# Exploring mutations in a minibinder for steroid delta-isomerase

The target is steroid delta-isomerase from Pseudomonadota.

Target sequence: MRVEAEQLEAKGVAAQQIVQTQLDAYNSKDVVAWLATYADDAAQYSLEGEIIARDKAQMAANMVSRFAEPDLHATLLSRHSYDNVVIDHERVTRNFPEGPGTIEMLCIYLIEQGLIARASFKLFNKRFTPR

Starting minibinder: MRKFSEDRAAAILRKMLEDLQDLASEEDLEEIFEYIRSFSKSLSPSLKRRMREVFDEVLAEKRRKRRRRQ

The two are predicted to dock like this:
Amino acid sequence: MRVEAEQLEAKGVAAQQIVQTQLDAYNSKDVVAWLATYADDAAQYSLEGEIIARDKAQMAANMVSRFAEPDLHATLLSRHSYDNVVIDHERVTRNFPEGPGTIEMLCIYLIEQGLIARASFKLFNKRFTPR
Amino acid sequence: MRKFSEDRAAAILRKMLEDLQDLASEEDLEEIFEYIRSFSKSLSPSLKRRMREVFDEVLAEKRRKRRRRQ
């Protein structure tokens, strides 16, 4: 079986659309819409392999806390896809316990059957707003 | 269509990896590459070999840039 570039591009467009739906829900702080982009058995990981959220119940709990942050906003800096895998580079404005700031993320999403089946994240360039 | 389709698929991968090479460490790029290979079910053996070649070339270029800066 062979993969054609046209098939890769079409699957990539469809996959990017579901990831954009998740980002829009995140920036609207809409936990229900955000969760709806994930498959029933999805989980979230660090890129290094640590479990961040083992199921959608844990995802929901984490996002209720995250969406309470008054300055929360994820800015998409770049997006790539290959087949059913999407890779976003984001800068996220956060209200950290230490104070307000930003952090950058590489977000890797596997899309299956129109939903996010698993997601992996790498965080870097954490910066605090000067006092 | 066979060779042309694989050449274009490899070019898509190269562009993506080249755009990511300044953001990601070598270890992160390896994880991303293996993620794509593991989850892209429709890859022919010849495309898989070509993807490995593309990855190795991008990684080699990243290593050359690092050495020149040192």
């Amino acid at each position: 079986m062979r993969v054609e570039a046209e098939q890769l591009e079409a699957k990539g467009v469809a996959a990017q659309q579901i990831v954009q739906t998740q980002l829009d829900a995140y920036n609207s702080k809409d936990v229900v819409a955000w969760l709806a982009t994930y498959a029933d058995d999805a989980a979230q990981y660090s890129l290094e392999g640590e479990i961040i959220a083992r199921d959608k119940a844990q995802m929901a709990a984490n996002m209720v806390s995250r969406f309470a942050e008054p300055d929360l906003h994820a800015t998409l800096l770049s997006r790539h896809s290959y087949d059913n895998v999407v890779i976003d580079h984001e800068r996220v404005t956060r209200n950290f316990p230490e104070g307000p700031g930003t952090i950058e993320m590489l977000c890797i999403y596997l899309i299956e059957q129109g939903l996010i089946a698993r997601a992996s994240f790498k965080l870097f360039n954490k910066r605090f707003t000067p006092r | 269509m066979r060779k042309f389709s694989e050449d274009r698929a490899a070019a898509i991968l190269r562009k993506m990896l080249e755009d990511l090479q300044d953001l990601a460490s070598e270890e992160d790029l390896e994880e991303i590459f293996e993620y794509i290979r593991s989850f892209s079910k429709s890859l022919s053996p010849s495309l898989k070999r070509r993807m490995r070649e593309v990855f190795d070339e991008v990684l080699a270029e990243k290593r050359r840039k690092r050495r020149r800066r040192q």

Every structure and binding outcome here is computed, and none has been measured.

## Design 1: I12A/L47I

What is I12A/L47I likely to do to binding? Prediction: diminish it.

Ile12, in the binder's first helix, rests against the target's Glu9 and Tyr82, while the shorter alanine reaches only Tyr82. Position 47, in the third helix, just grazes the target either way. Reduced packing at position 12 is a plausible cause, though the mutations are not tested separately. The starting sequence remains the working design.

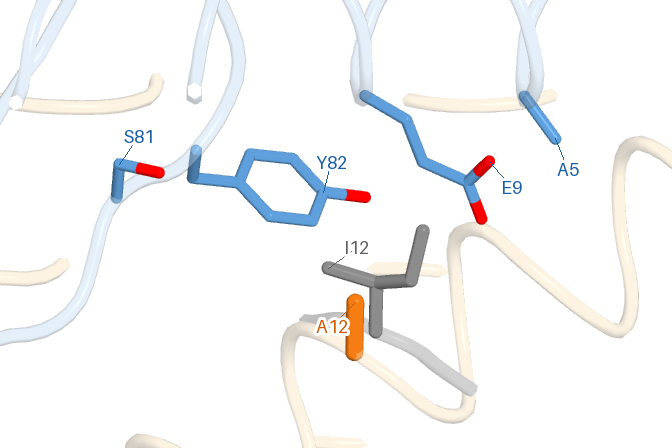
I12A near target Ala5, Glu9, Ser81 and Tyr82, with the old side chain in gray, the new one in orange and target residues in blue. The close-ups each come from a single predicted structure, whose polar contacts are dashed; the text goes by what most predictions agree on, which may be fewer bonds.

## Design 2: Y35F

Would Y35F make this a poorer binder? Prediction: no, a better one.

Tyr35, in the binder's second helix, lies against the target's Val85, Ile108, Leu110 and Arg118. Phenylalanine keeps those contacts and adds Tyr109. This largely greasy patch probably suits a ring without a hydroxyl, which is costly to bury without a hydrogen-bond partner. Y35F joins the working design.

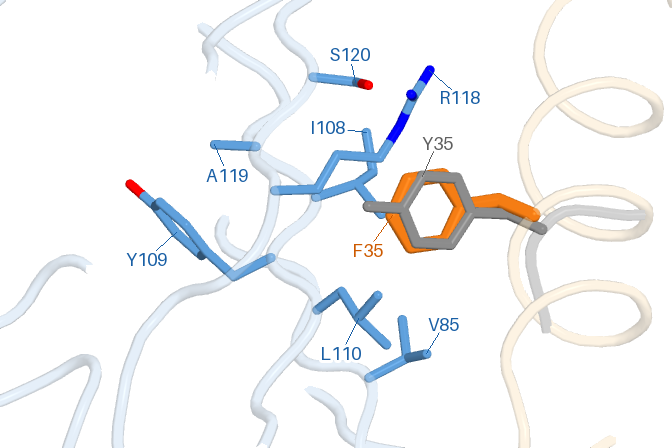
Y35F among target Val85, Ile108, Tyr109, Leu110, Arg118 and Ser120.

## Design 3: R8F

Does R8F weaken binding? Prediction: yes, it does.

Arg8, in the binder's first helix, touches the target's Ala5 and forms a salt bridge with Glu9. Phenylalanine touches both but cannot pair with a charge, which may explain the decline. The backbone hydrogen bond from binder Ala9 to target Tyr82 also disappears. Arg8 stays.

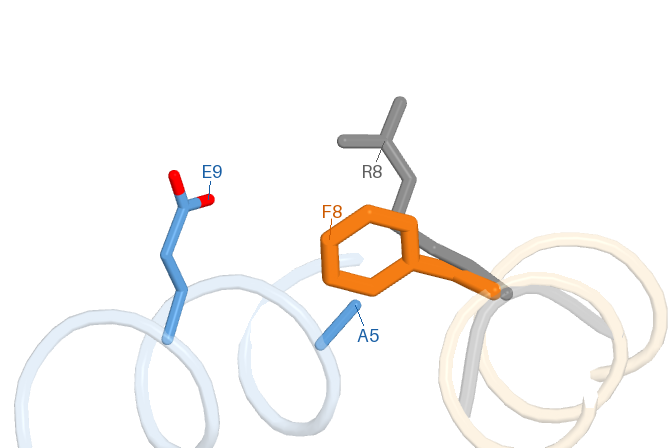
R8F beside target Ala5 and Glu9.

## Design 4: S40H

How should S40H rank against the working design? Prediction: far below it.

Ser40 sits in the loop after the binder's second helix, against the target's Asp83. Histidine reaches Tyr82 as well, but binder Ala9 loses its hydrogen bond to that tyrosine. The ring may be too bulky for this corner, so serine is kept.

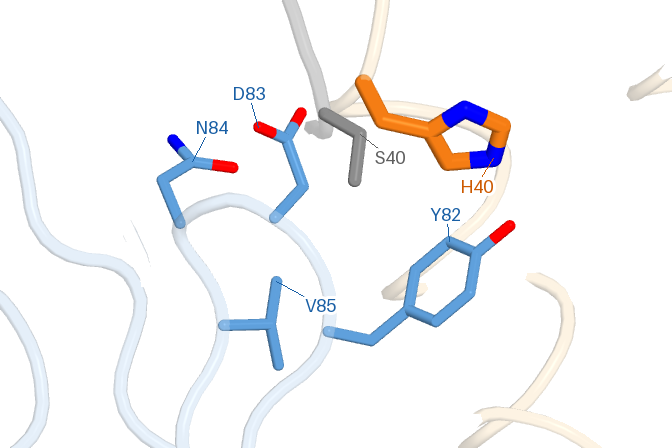
S40H beside target Tyr82, Asp83, Asn84 and Val85.

## Design 5: R8K/D19N

Does R8K/D19N compromise recognition of the target? Prediction: yes, recognition suffers.

Both mutations are conservative changes in the binder's first helix. Lys8 keeps the positive charge and the contact with target Ala5, yet misses the salt bridge to Glu9. Asn19 still touches target His80 but lacks the hydrogen bond that Asp19 makes. Either loss could matter, and neither mutation is kept.

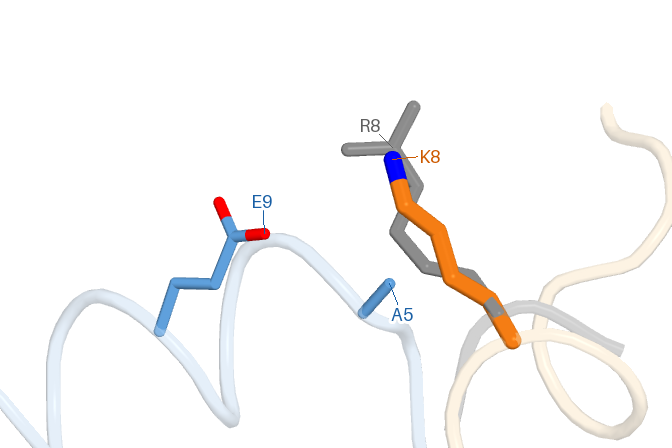
R8K near target Ala5 and Glu9.

## Design 6: S40G

How does S40G change affinity? Prediction: it probably lowers it.

Where the binder's serine leans on target Asp83, glycine only brushes Asp83 and Asn84. Removing the side chain likely gives up useful contact and makes the loop floppier. Ser40 stays.

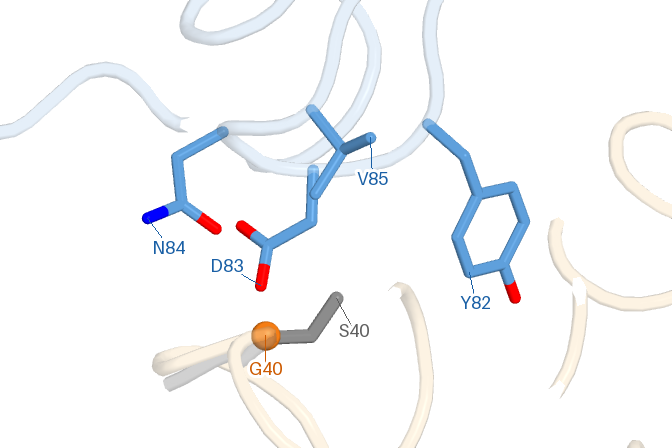
S40G next to target Tyr82, Asp83, Asn84 and Val85.

## Design 7: E31L/R69A

What is E31L/R69A likely to do to binding? Prediction: enhance it.

Glu31, in the binder's second helix, touches target Leu47, and leucine extends that contact to Glu48. A nonpolar side chain should suit Leu47 and removes a negative charge near Glu48. Position 69, at the end of the third helix, has no lasting target contact before or after. That makes E31L the easier explanation, but its effect is not isolated. Both mutations join Y35F in the working design.

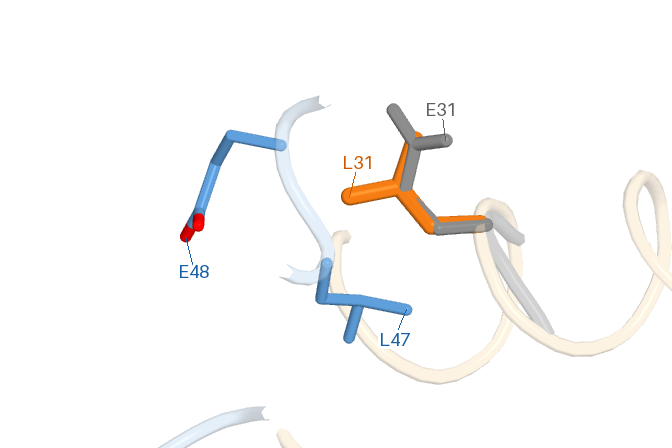
E31L beside target Leu47 and Glu48.

## Design 8: D28S/I36N

Would D28S/I36N make this a poorer binder? Prediction: yes, a far poorer one.

Both positions are in the binder's second helix. Asp28 touches target Leu47 and forms a salt bridge with Lys122, while Ile36 nestles against Tyr82 and Val85. The mutant cannot be placed reliably on the target, so its contacts are unknown. A polar asparagine at the hydrophobic position 36 is a reasonable suspect. The pair is dropped.

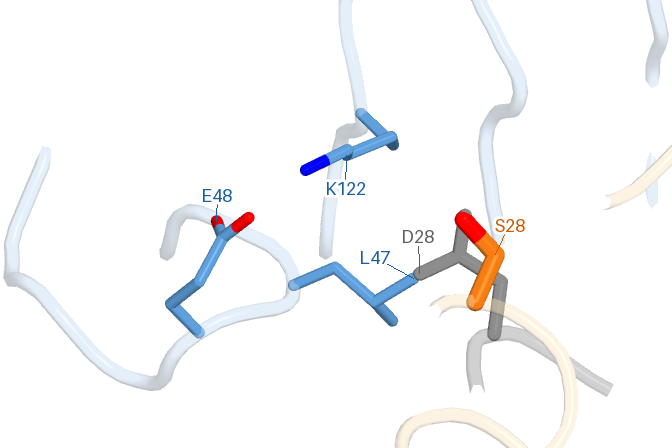
D28S with target Leu47, Glu48 and Lys122.

## Design 9: L31N/F35K

Does L31N/F35K weaken binding? Prediction: yes, it weakens it.

The binder's Asn31 keeps target Leu47 but loses Glu48. Lys35 holds on to Ile108 and shifts toward Leu47 and Ser120, leaving Val85, Tyr109, Leu110 and Arg118. New hydrogen bonds appear at target Asp83 and Asn84, but they apparently cannot offset the lost hydrophobic packing. Leu31 and Phe35 stay.

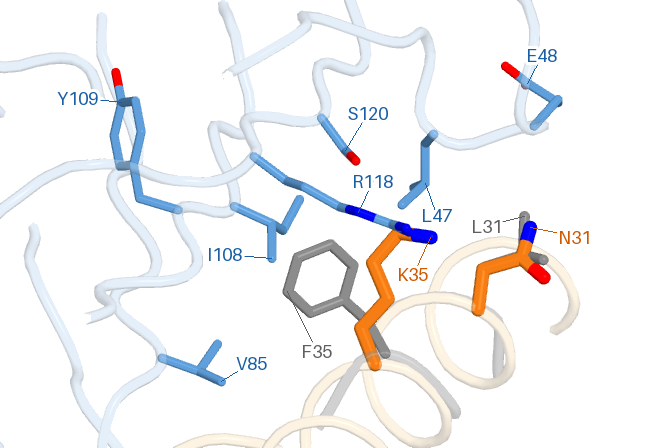
L31N/F35K among target Leu47, Glu48, Val85, Ile108, Tyr109, Arg118 and Ser120.

## Design 10: M16T

How should M16T rank against the working design? Prediction: far below it.

Met16 stretches from the binder's first helix across target His80, Tyr82 and Ile87. Threonine reaches only His80, and binder Ala9 loses its hydrogen bond to Tyr82. A short, branched, polar residue probably cannot fill the space that a long, flexible methionine does. Met16 is retained.

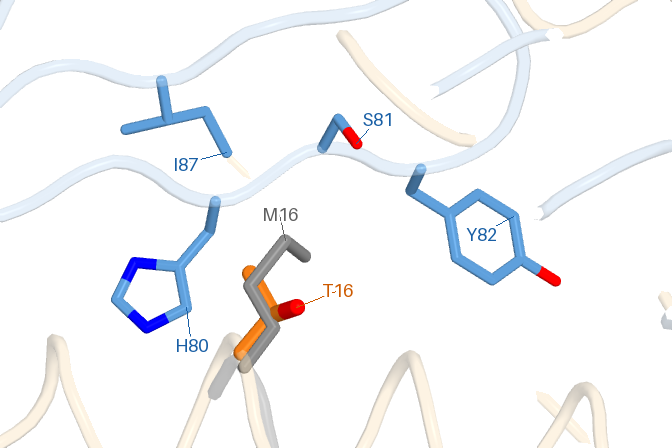
M16T near target His80, Ser81, Tyr82 and Ile87.

## Design 11: D19Y/D28W

Does D19Y/D28W compromise recognition of the target? Prediction: yes, it does.

The binder's Tyr19 spreads over target Ser78, His80 and His89, trading the hydrogen bond to His80 for one to His89. Trp28 gives up the Lys122 salt bridge and adds contacts with Leu106 and Phe124. Elsewhere, binder Ala9, Ile12 and Ser40 lose interactions, so the big rings may be nudging the binder out of position. Neither is kept.

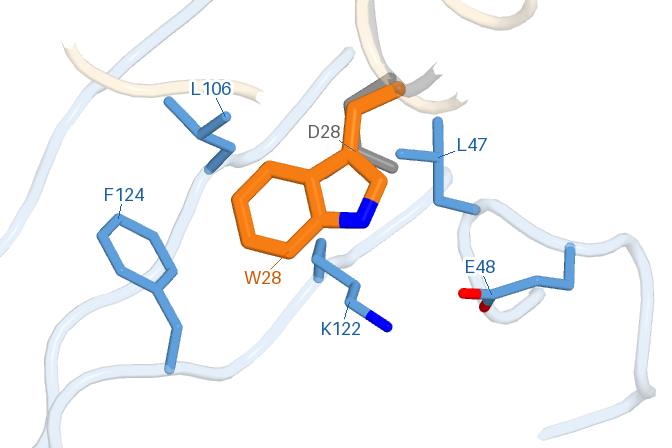
D28W among target Leu47, Glu48, Leu106, Lys122 and Phe124.

## Design 12: D28S

How does D28S alone change affinity? Prediction: it probably leaves it about the same.

The binder's Ser28 only skims target Leu47 and Lys122. The salt bridge goes, but so does an unfavorable approach to the negatively charged Glu48, and these effects may cancel. Binder Ser42 also gains a hydrogen bond to target Asp83. This result points to I36N, alone or in combination, as the problem in design 8. The working design keeps Asp28.

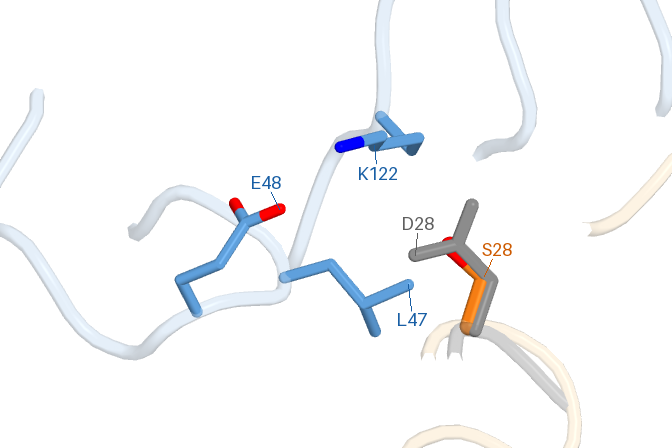
D28S beside target Leu47, Glu48 and Lys122.

## Design 13: A10V/F39D

What is A10V/F39D likely to do to binding? Prediction: diminish it greatly.

Ala10, in the binder's first helix, lightly touches target Tyr82, whereas valine makes no consistent contact. Phe39, in the second helix, lies against target Leu110 and Arg118. Aspartate keeps Leu110 and forms a salt bridge with Arg118, while binder Phe35 loses target Tyr109. These contacts do not explain so large a drop, and either mutation could be responsible. Both are discarded.

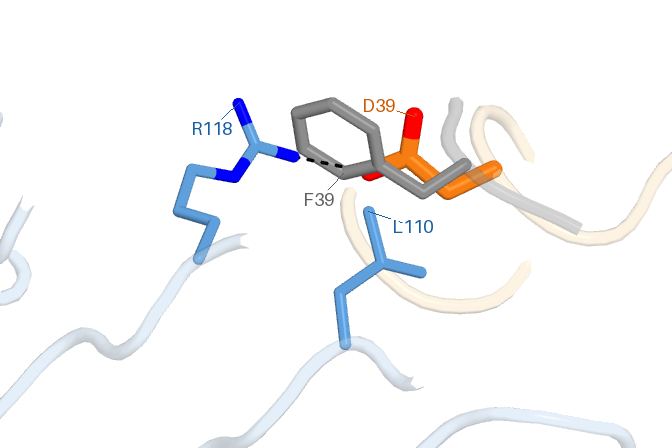
F39D beside target Leu110 and Arg118.

## Design 14: F39L

Would F39L make this a poorer binder? Prediction: yes, a poorer one.

The binder's Leu39 still touches target Leu110 but no longer reaches Arg118. Binder Ile12, Met16 and Phe35 also lose contact with target Glu9, Ile87 and Tyr109, respectively. The decline may reflect these wider shifts more than the missing ring itself. Phe39 stays.

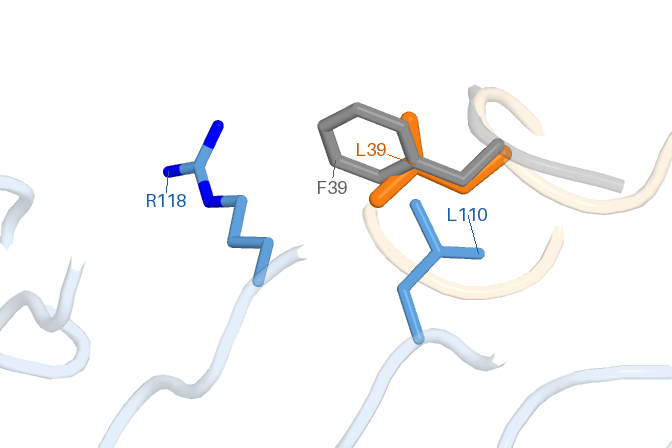
F39L next to target Leu110 and Arg118.

## Design 15: L23G/L43E

Does L23G/L43E weaken binding? Prediction: yes, severely.

Leu23, in the binder's first helix, meets target His89, and Leu43, in a binder loop, meets target Tyr82. With both replaced, no dependable binding arrangement emerges. Glycine removes a side chain and tends to destabilize helices, while glutamate brings a charge to a hydrophobic contact. Either could be at fault, and both leucines are kept.

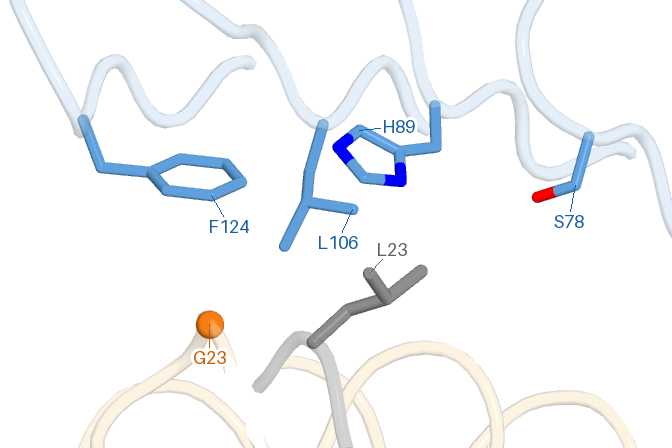
L23G with target Ser78, His89, Leu106 and Phe124.

## Design 16: S40A

How should S40A rank against the working design? Prediction: about level with it.

Alanine preserves the contact with target Asp83, and binder Ser42 gains a hydrogen bond to that residue. Together with the histidine and glycine results, this suggests that position 40 needs a small side chain but can do without the hydroxyl. With no clear gain, Ser40 stays.

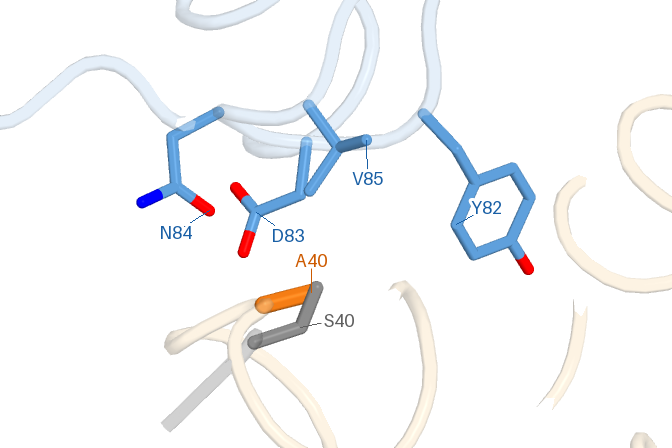
S40A beside target Tyr82, Asp83, Asn84 and Val85.

## Design 17: F39E

Does F39E compromise recognition of the target? Prediction: no, recognition is about the same.

The binder's Glu39 keeps target Leu110, loses Arg118 and sits near the like-charged Glu112. Binder Phe35 loses target Tyr109, while binder Leu23 gains target Leu106. The contacts do not readily explain why glutamate is tolerated when leucine is not, but an aromatic ring appears to be optional here. The working design keeps Phe39.

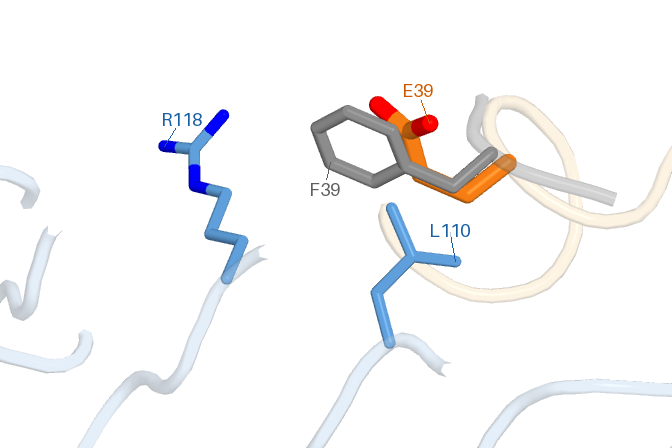
F39E near target Leu110 and Arg118.

## Design 18: E6D/L13P

How does E6D/L13P change affinity? Prediction: it probably lowers it sharply.

Both mutations fall in the binder's first helix. Glu6 has no stable target contact in the working design, whereas Asp6 comes close to the like-charged target Glu4. Pro13 touches target Tyr82 as Leu13 does, but binder Met16 loses Tyr82 and Ile12 loses target Glu9. Proline may distort the helix, and charge repulsion could add to the damage. Neither mutation is kept.

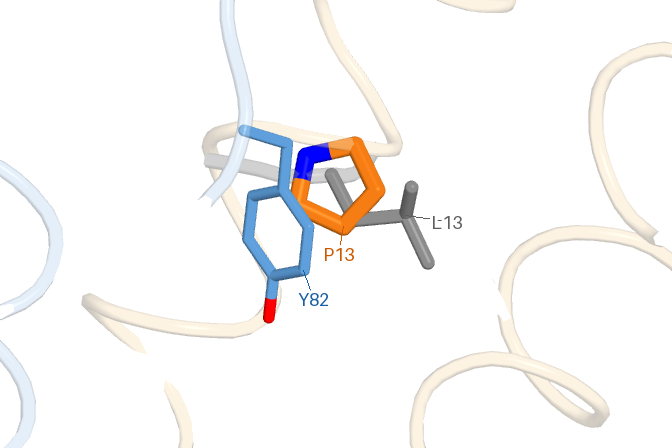
L13P against target Tyr82.

## The final design

The best design overall is design 7, carrying E31L/Y35F/R69A. It is predicted to bind far better than the starting minibinder, and its interface is modelled with confidence.

Final sequence: MRKFSEDRAAAILRKMLEDLQDLASEEDLELIFEFIRSFSKSLSPSLKRRMREVFDEVLAEKRRKRRRAQ

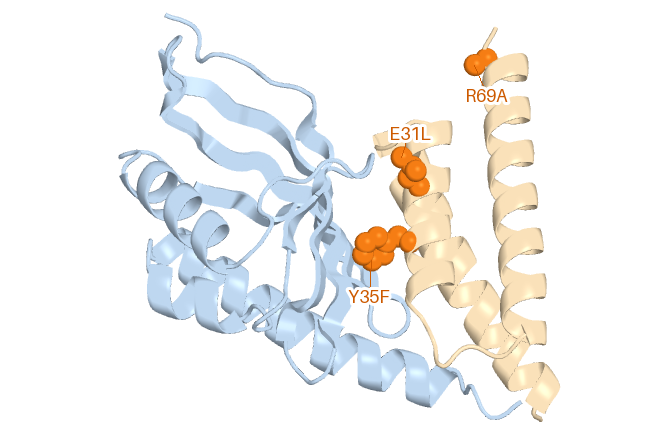
The final complex, with the target in pale blue, the binder in pale orange and the side chains that differ from the start as orange spheres.

## What this target wants from a binder

The predictions favor hydrophobic side chains along the target's strands. Binder position 35 does best with phenylalanine over target Val85, Ile108 and Leu110, and position 16 favors a long methionine across His80, Tyr82 and Ile87. Binder Ile12, Leu13, Ile36 and Leu43 gather around target Tyr82, while Leu23 meets His89 and Leu31 meets Leu47. These nonpolar residues look worth keeping, although the evidence for them comes from paired mutations.

Among the polar contacts, the predictions favor binder Arg8 paired with target Glu9 and, less certainly, binder Asp19 hydrogen-bonded to target His80. Position 40 should be small, either serine or alanine. There is some freedom at position 28, which accepts aspartate or serine, and at position 39, which accepts phenylalanine or glutamate but does worse with leucine.

The changes to avoid are shortening the main hydrophobic side chains or making them polar, placing histidine or glycine at position 40, and probably introducing proline or glycine into the first helix. Extra contacts from bulkier residues or a new salt bridge do not by themselves improve predicted binding.